Designing a minibinder against a heme oxygenase-like protein

The surface this binder covers, on a heme oxygenase-like protein from Granulicella tundricola, is formed mostly by helices. It combines aromatic and aliphatic side chains with exposed glycines and several charged residues. The binder is a helical miniprotein of 87 residues.

Target sequence: MRMGLGRSEYVFCLQRLHGVVAAWEKAATGHVGDAIRPEWLRSVVKQRLRRPMLERDLAHFNVMNVGAGGPVLPEFQSISSLLGAMYVMEGSTLGGQLIGRHVDRVLGLVDGEGSAYFHGHRELTGSMWREFCGVLEAEIPETDGDATVAAAKAMFQMFGAWMQGSKP

Starting binder: MTKHFVGIIFLAFLIGAAKYRNKNKLSQGIMKAFIEYFLEMMKNQDFSEEELERYREKIQKFLEKIAEADDDDEDEIEEIFEEFLED

This is the structural model for those sequences.
């Protein structure tokens, strides 16, 4: 592997990632807490929250104070746009496992301690991804397709800018 | 420093989208948005138009290999990922 990853560099990236994930999951849980939202949507969001994994990873490295704030998120005014943004966060779990294995090797992490976030939903990652894609197929009307894609694109742009240290 | 992780995290998104892209138009649209954003990001880092086109072709080839790979063969998927990073 040619990434040249050091421990301090990894911890800094975990701190940046925590900013994104905490902001996203606060917005997502706030969005589905509205009484007019369907129960299946609340279940989909709740089952895919991964912020505790990042906090456990940071604790492994003795990081008690996770730096300042997080990005300003795009607004998600519909269920379809929320699902588009969630596609970004959930879709990364499959490829994230490759990152987790690399980090475990390079940093000598045992049993994934310190890299729990990158191990996704562990053995359930593939099935949970397929289930989520089934939700997209079932619940997003054809007329909402462009809005869903736009929300995913906005989420990518925000994520990229934040992780690079750029202000959103 | 975080630039390496942004690129790697973006490729993680592409793997998920590639595994599902042939199953519906929505996933195909999101995949297209991923690629467009990634190429735009590279353009802002002073890649020439010629370099961007080579990368577009490289990404397409990567996505084809990932889509054909056995989901349960993690070594095959990791090998495809490593090949993409070598260039």
């Amino acid at each position: 592997m040619r990434m040249g990853l050091g421990r301090s560099e990894y911890v800094f990236c975990l701190q940046r990632l925590h900013g994104v994930v905490a902001a996203w999951e606060k917005a997502a849980t706030g969005h589905v807490g509205d009484a007019i939202r369907p129960e299946w949507l609340r279940s989909v969001v709740k089952q895919r929250l991964r912020r505790p994994m990042l906090e456990r990873d940071l604790a492994h490295f003795n990081v008690m104070n996770v730096g300042a704030g997080g990005p300003v998120l795009p607004e998600f005014q519909s269920i379809s746009s929320l699902l588009g943004a969630m596609y970004v966060m959930e879709g990364s779990t499959l490829g994230g496992q490759l990152i987790g294995r690399h980090v475990d090797r390079v940093l000598g992490l045992v049993d994934g301690e310190g890299s729990a976030y990158f191990h996704g939903h562990r053995e359930l990652t593939g099935s949970m991804w397929r289930e989520f894609c089934g939700v997209l197929e079932a619940e997003i009307p054809e007329t909402d397709g462009d809005a869903t894609v736009a929300a995913a694109k906005a989420m990518f742009q925000m994520f990229g800018a934040w992780m690079q240290g750029s202000k959103p | 420093m975080t630039k390496h992780f942004v690129g790697i995290i973006f490729l993680a998104f592409l793997i998920g989208a590639a595994k599902y892209r042939n199953k519906n138009k929505l996933s195909q649209g999101i995949m297209k948005a991923f690629i467009e954003y990634f190429l735009e990001m590279m353009k802002n880092q002073d890649f020439s138009e010629e370099e961007l086109e080579r990368y577009r072709e490289k990404i397409q080839k990567f996505l084809e290999k990932i889509a054909e790979a056995d989901d349960d063969d993690e070594d095959e998927i990791e090998e495809i990922f490593e090949e993409f990073l070598e260039d």

All structures and binding outcomes here are predictions from a computed model of the interface, and none is measured. Each candidate is made from the working design, the best so far, and compared with it. Mutations and numbered positions belong to the binder, while residues with three-letter names belong to the target unless stated otherwise.

1. The combination T2E, S27L, I30V and Y37S is predicted to be unfavorable for binding. In the starting design, helix 2 hydrogen-bonds to Tyr87 through position 27, meets Tyr87, Val149 and Ala152 through position 30, and reaches Phe156 and Gln157 through position 37. Losing a hydroxyl and shrinking two side chains may weaken that face, but the candidate cannot be placed reliably on the target, so its contacts are unknown. The starting design stays.

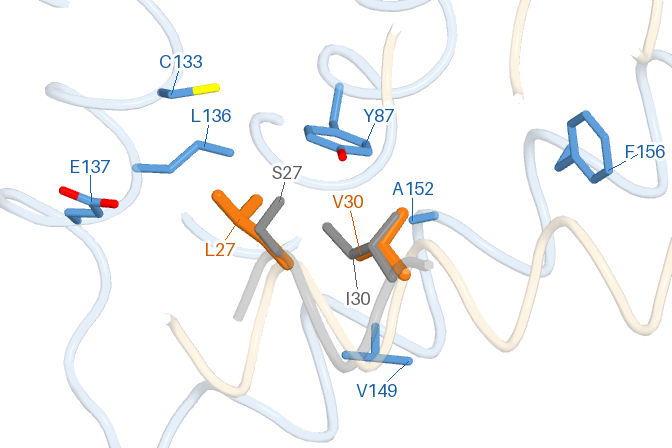
I30V and S27L near Tyr87, Val149 and Ala152, with old side chains gray, new ones orange and target residues blue. Throughout, dashed lines are the polar contacts of just the one model drawn; the text counts only contacts that most of the models share.

2. With F10M, A12S and A33F, the predicted affinity rises. Position 10 in helix 1 had no lasting contact, whereas the flexible methionine lies against Phe156, Phe159 and Gly160. The new ring at 33 keeps Lys153 and adds Gln157, while serine at 12 keeps Gly95 but loses Ser92. Added nonpolar coverage is a plausible cause, and all three mutations enter the working design.

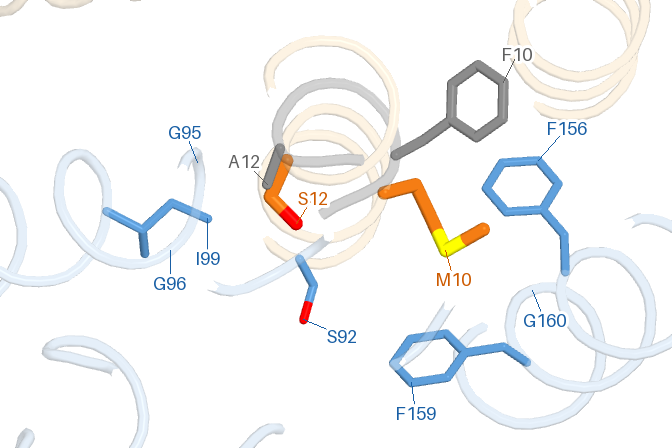
A12S and F10M with Ser92, Gly95, Phe156, Phe159 and Gly160.

3. Following M10W, Y20W, F81Y and D87N, the target is expected to be bound less well than by the working design. Positions 10 and 81 keep their partners, and 87 loses a marginal contact. Tryptophan at loop position 20 trades Trp129 for Tyr87, Cys133, Leu136 and a hydrogen bond to Glu137. Helix 1 loses some contacts and gains others, leaving no clear explanation. The set is dropped.

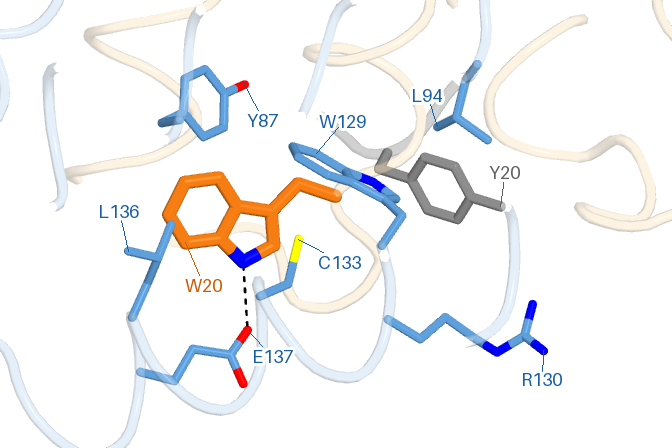
Y20W among Tyr87, Trp129, Cys133, Leu136 and Glu137.

4. Together, A17P, L26I, Y37N and E74L are favorable for modeled binding. Proline at 17 settles against Tyr87 and Gly91, where alanine only grazed Tyr87. In helix 4, leucine at 74 replaces an unengaged glutamate and meets Gln97, Leu98 and Arg101. These gains seem to outweigh reduced contact in helix 2, where 26 exchanges Tyr87 and Thr148 for Gly145 and 37 retains only Phe156. All four are carried forward.

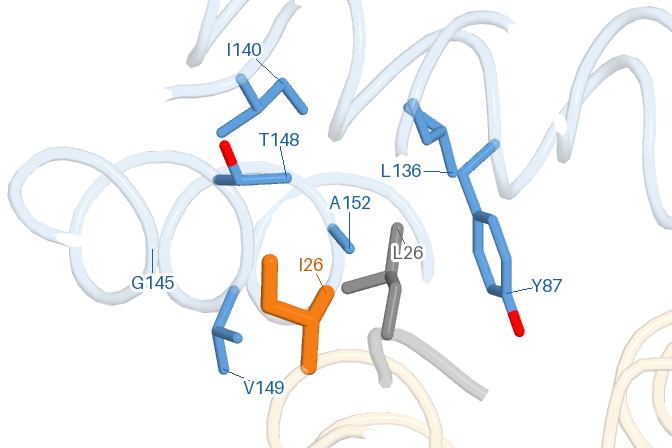
L26I with Tyr87, Gly145, Thr148 and Val149.

5. With I8K, I15T, G16A and E78D, the computed affinity stays about where it was. Alanine at 16 rests on Gly91 and Trp129, and threonine at 15 adds Leu94. However, position 8 leaves Met3, and the shorter aspartate at 78 loses Leu98 and the salt bridges to Arg101 and Arg105. Gains and losses may cancel, though a shift in the binder's pose clouds the comparison. The working design is unchanged.

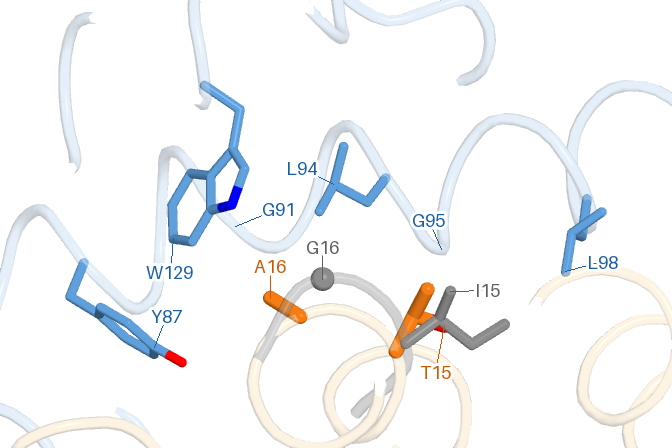
G16A and I15T beside Gly91, Leu94, Gly95 and Trp129.

6. After F13W, I30L, F33M and M41H, the target should be bound about as well as before, according to the prediction. Tryptophan at 13 adds Phe156 to Ser92 and Phe159. Leucine at 30 loses Ala152, which methionine at 33 picks up along with Val149 while leaving Gln157. Histidine at 41 only skims Gln164. Contacts appear mostly redistributed, and nothing is kept.

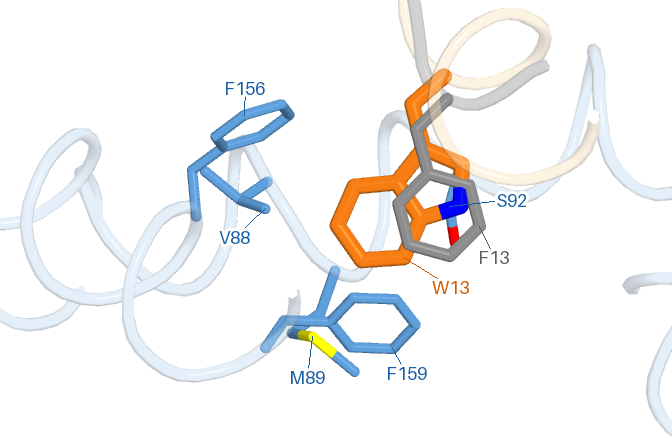
F13W with Val88, Ser92, Phe156 and Phe159.

7. The set M1K, I30L, F33Y and L85V is predicted to be roughly neutral for binding. Leucine at 30 covers the same residues as isoleucine, and tyrosine at 33 holds Lys153 without Gln157. Position 1 remains unengaged, and 85 loses Met3. With candidate 6, this suggests that 30 and 33 tolerate similar side chains. The working design stands.

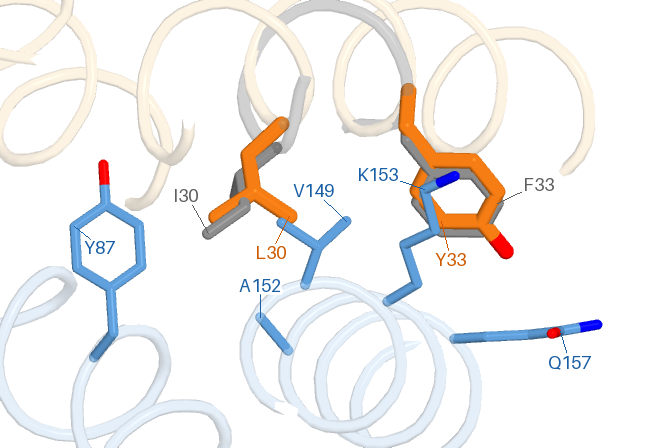
I30L and F33Y near Tyr87, Val149, Ala152, Lys153 and Gln157.

8. With F5Y and D72S, the modeled affinity falls. Phenylalanine at 5 touched Leu5, Tyr10, Cys13, Ile99 and Val103. Tyrosine hydrogen-bonds to the Gly6 backbone and meets Glu9, but leaves Tyr10, Ile99 and Val103. Serine at loop position 72 gives up a salt bridge to Arg130. Either a hydroxyl in a nonpolar site or the missing charge could be responsible, and neither mutation is kept.

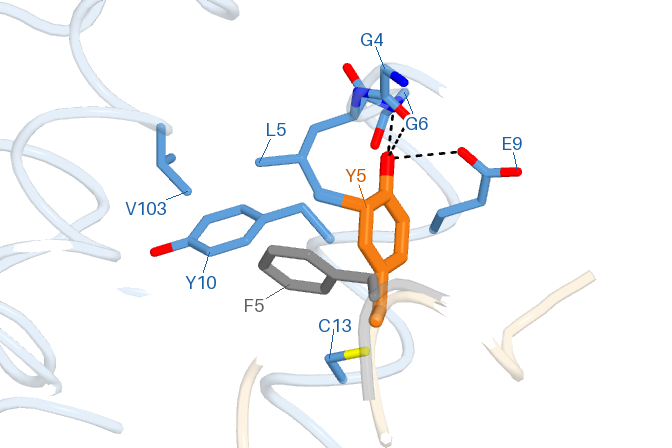
F5Y with Leu5, Gly6, Glu9, Tyr10, Cys13 and Val103.

9. Following G16A and F38I, the target is predicted to be bound better than by the working design. Glycine at 16 offered a backbone hydrogen bond to Trp129, whereas alanine fits against Gly91, Leu94 and Trp129. A target glycine leaves room for a methyl group, and alanine also favors a helix. Isoleucine at 38 reaches Phe156, which the phenylalanine did not. Both are adopted, with the credit unresolved, since G16A also appeared in neutral candidate 5.

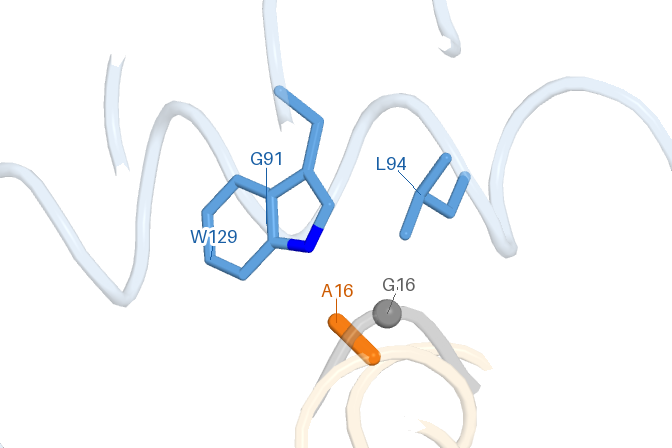
G16A against Gly91, Leu94 and Trp129.

10. The combination F13Y, A16G, G29A and L74A is strongly unfavorable for predicted binding. Position 16 returns to its backbone hydrogen bond, and alanine at 74 loses Gln97 and Leu98 and hardly reaches Arg101. Tyrosine at 13 keeps the old contacts but brings a hydroxyl into largely nonpolar surroundings, while 29 remains peripheral. Thinner packing at 16 and 74 probably contributes. The candidate is discarded.

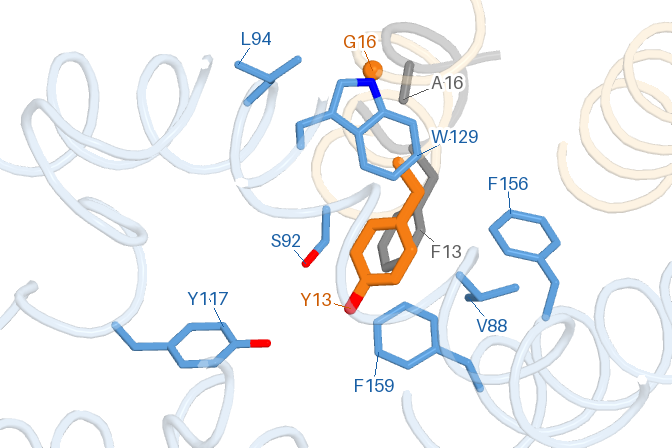
F13Y and A16G with Val88, Ser92, Leu94, Trp129, Phe156 and Phe159.

11. With F13Q, M41Q, Q45T and D75Y, the expected affinity declines. Glutamine at 13 loses Val88 and Phe159, tyrosine at 75 forfeits the Arg101 salt bridge, and 45 slips away from Gln164. A new hydrogen bond from 41 to Gln164 apparently cannot compensate for poorer nonpolar and charge matching. The working design remains.

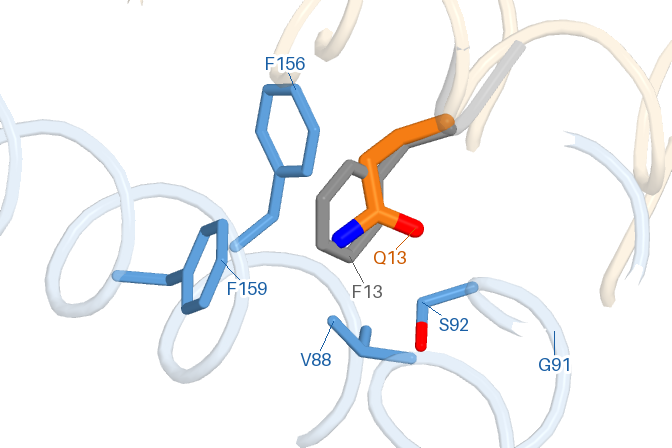
F13Q with Val88, Ser92, Phe156 and Phe159.

12. After A16I, I26W and E78Y, the target is predicted to be bound far less well. Isoleucine at 16 finds no new partner for its extra bulk, and tryptophan at 26 leaves Tyr87 for Ile140 and Val149. Tyrosine at 78 loses the salt bridges to Arg101 and Arg105, and the unchanged leucine at 74 comes off the target. Crowding and lost charge pairing are both plausible causes. None of this is retained.

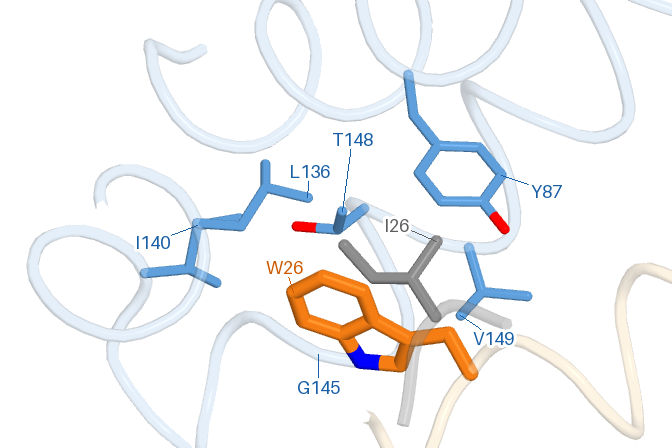
I26W among Tyr87, Leu136, Ile140, Thr148 and Val149.

13. Together, F5P, A16V, M41P and L74I are highly unfavorable for computed binding. Position 5 keeps only Leu5 of its former partners and adds Glu9, 41 leaves Gln164, and 74 loses Gln97. Prolines lack a backbone hydrogen-bond donor and may disturb both helices here. Valine at 16 adds Tyr87, but its branching may crowd the site, as with isoleucine. The set is rejected.

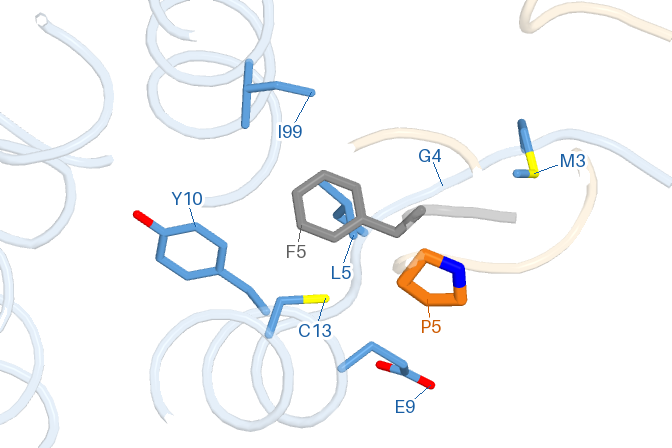
F5P with Met3, Leu5, Glu9, Tyr10, Cys13 and Ile99.

14. With V6I, M10W, F13A and L85I, the predicted affinity falls sharply. Alanine at 13 retains only Phe156, and tryptophan at 10 leaves Phe156 and Phe159 for Gln164. Position 6 loosens from Met163, while 85 gains His102. Uncovering the target's aromatic patch is the likeliest cause, and the working design stays.

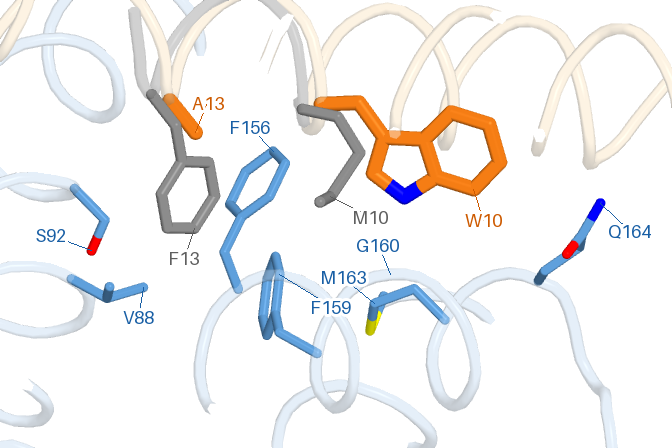
M10W and F13A with Val88, Ser92, Phe156, Phe159, Gly160 and Gln164.

15. Following T2K, F5L, F13M and E82Q, the target is expected to be bound better than by the working design. Methionine at 13 loses Val88 but keeps Ser92, Phe156 and Phe159. Leucine at 5 touches only Met3 and Glu9, 2 leaves Phe12, and 82 loses its Arg105 salt bridge. These losses do not explain the gain. A repositioned N-terminus might, since position 1 now forms a backbone hydrogen bond with Met163 and position 3 meets Gln164. All four are kept.

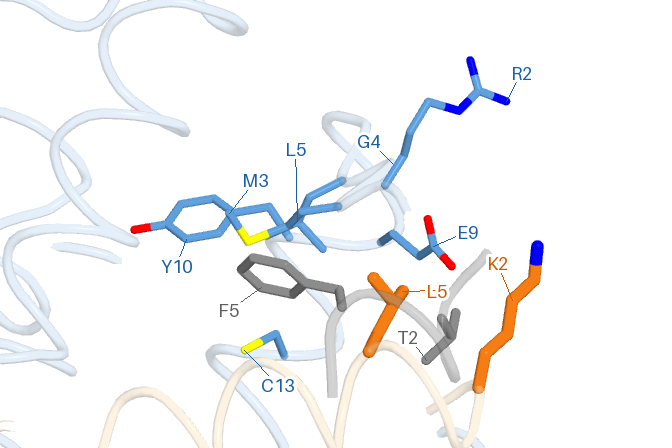
F5L and T2K near Met3, Leu5, Glu9, Tyr10 and Cys13.

16. The pair Y20E and F34E is predicted to be unfavorable for binding. Position 20 keeps Cys133 but loses Tyr87 and Leu136, and 34 keeps Phe156 but loses Ala152. The backbone bond at position 1 also disappears. Carboxylates are costly to shield from water and probably suit these nonpolar sites poorly. Neither is adopted.

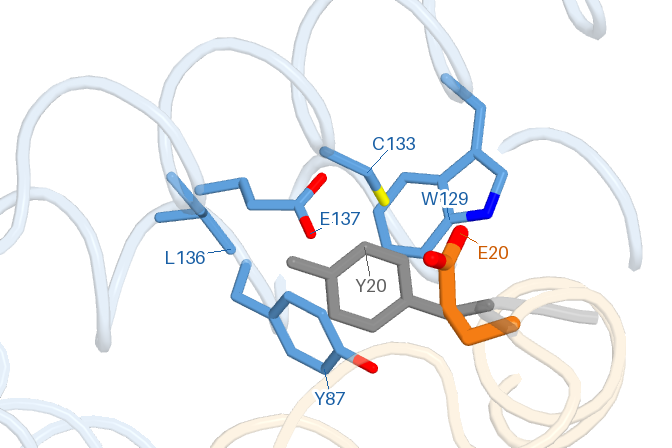
Y20E with Tyr87, Cys133, Leu136 and Glu137.

The best design overall is candidate 15, which also carries the mutations of candidates 2, 4 and 9. It is predicted to bind far better than the start, and its interface is modeled with confidence.

Final binder: MKKHLVGIIMLSMLIAPAKYRNKNKISQGIMKFFIENILEMMKNQDFSEEELERYREKIQKFLEKIAEADDDDLDEIEEIFQEFLED

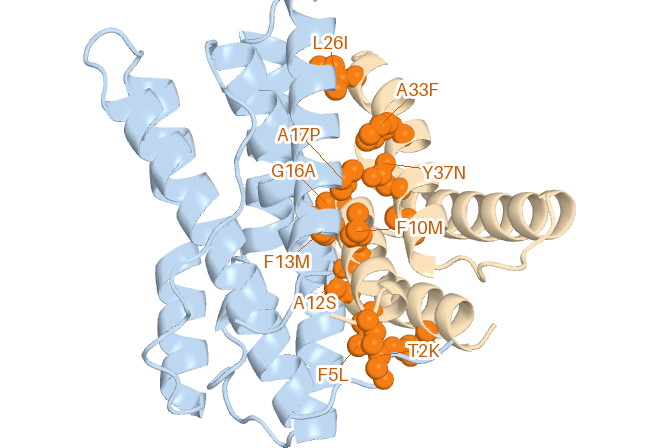
The final complex, with the target pale blue, the binder pale orange and side chains that differ from the start as orange spheres.

What does this target want from a binder? Because the mutations came in groups, each preference is an inference. The predictions favor nonpolar coverage of Phe156 and Phe159, with methionine at 10, methionine or a nonpolar ring at 13, and hydrophobic support from 34 and 38. Near Gly91, Tyr87 and Trp129, they favor compact alanine at 16 and proline at 17, with tyrosine at 20 alongside. Position 30 accepts isoleucine or leucine, and 33 a large uncharged side chain. Leucine at 74 suits the patch around Leu98, while acidic residues at 72, 75 and 78 complement Arg130, Arg101 and Arg105.

The predictions argue against tryptophan at 10, alanine or polar groups at 13, branched side chains at 16, prolines at 5 and 41, and glutamate at 20 and 34. They also discourage giving up the salt bridges from 72, 75 and 78, although the one from 82 appears dispensable.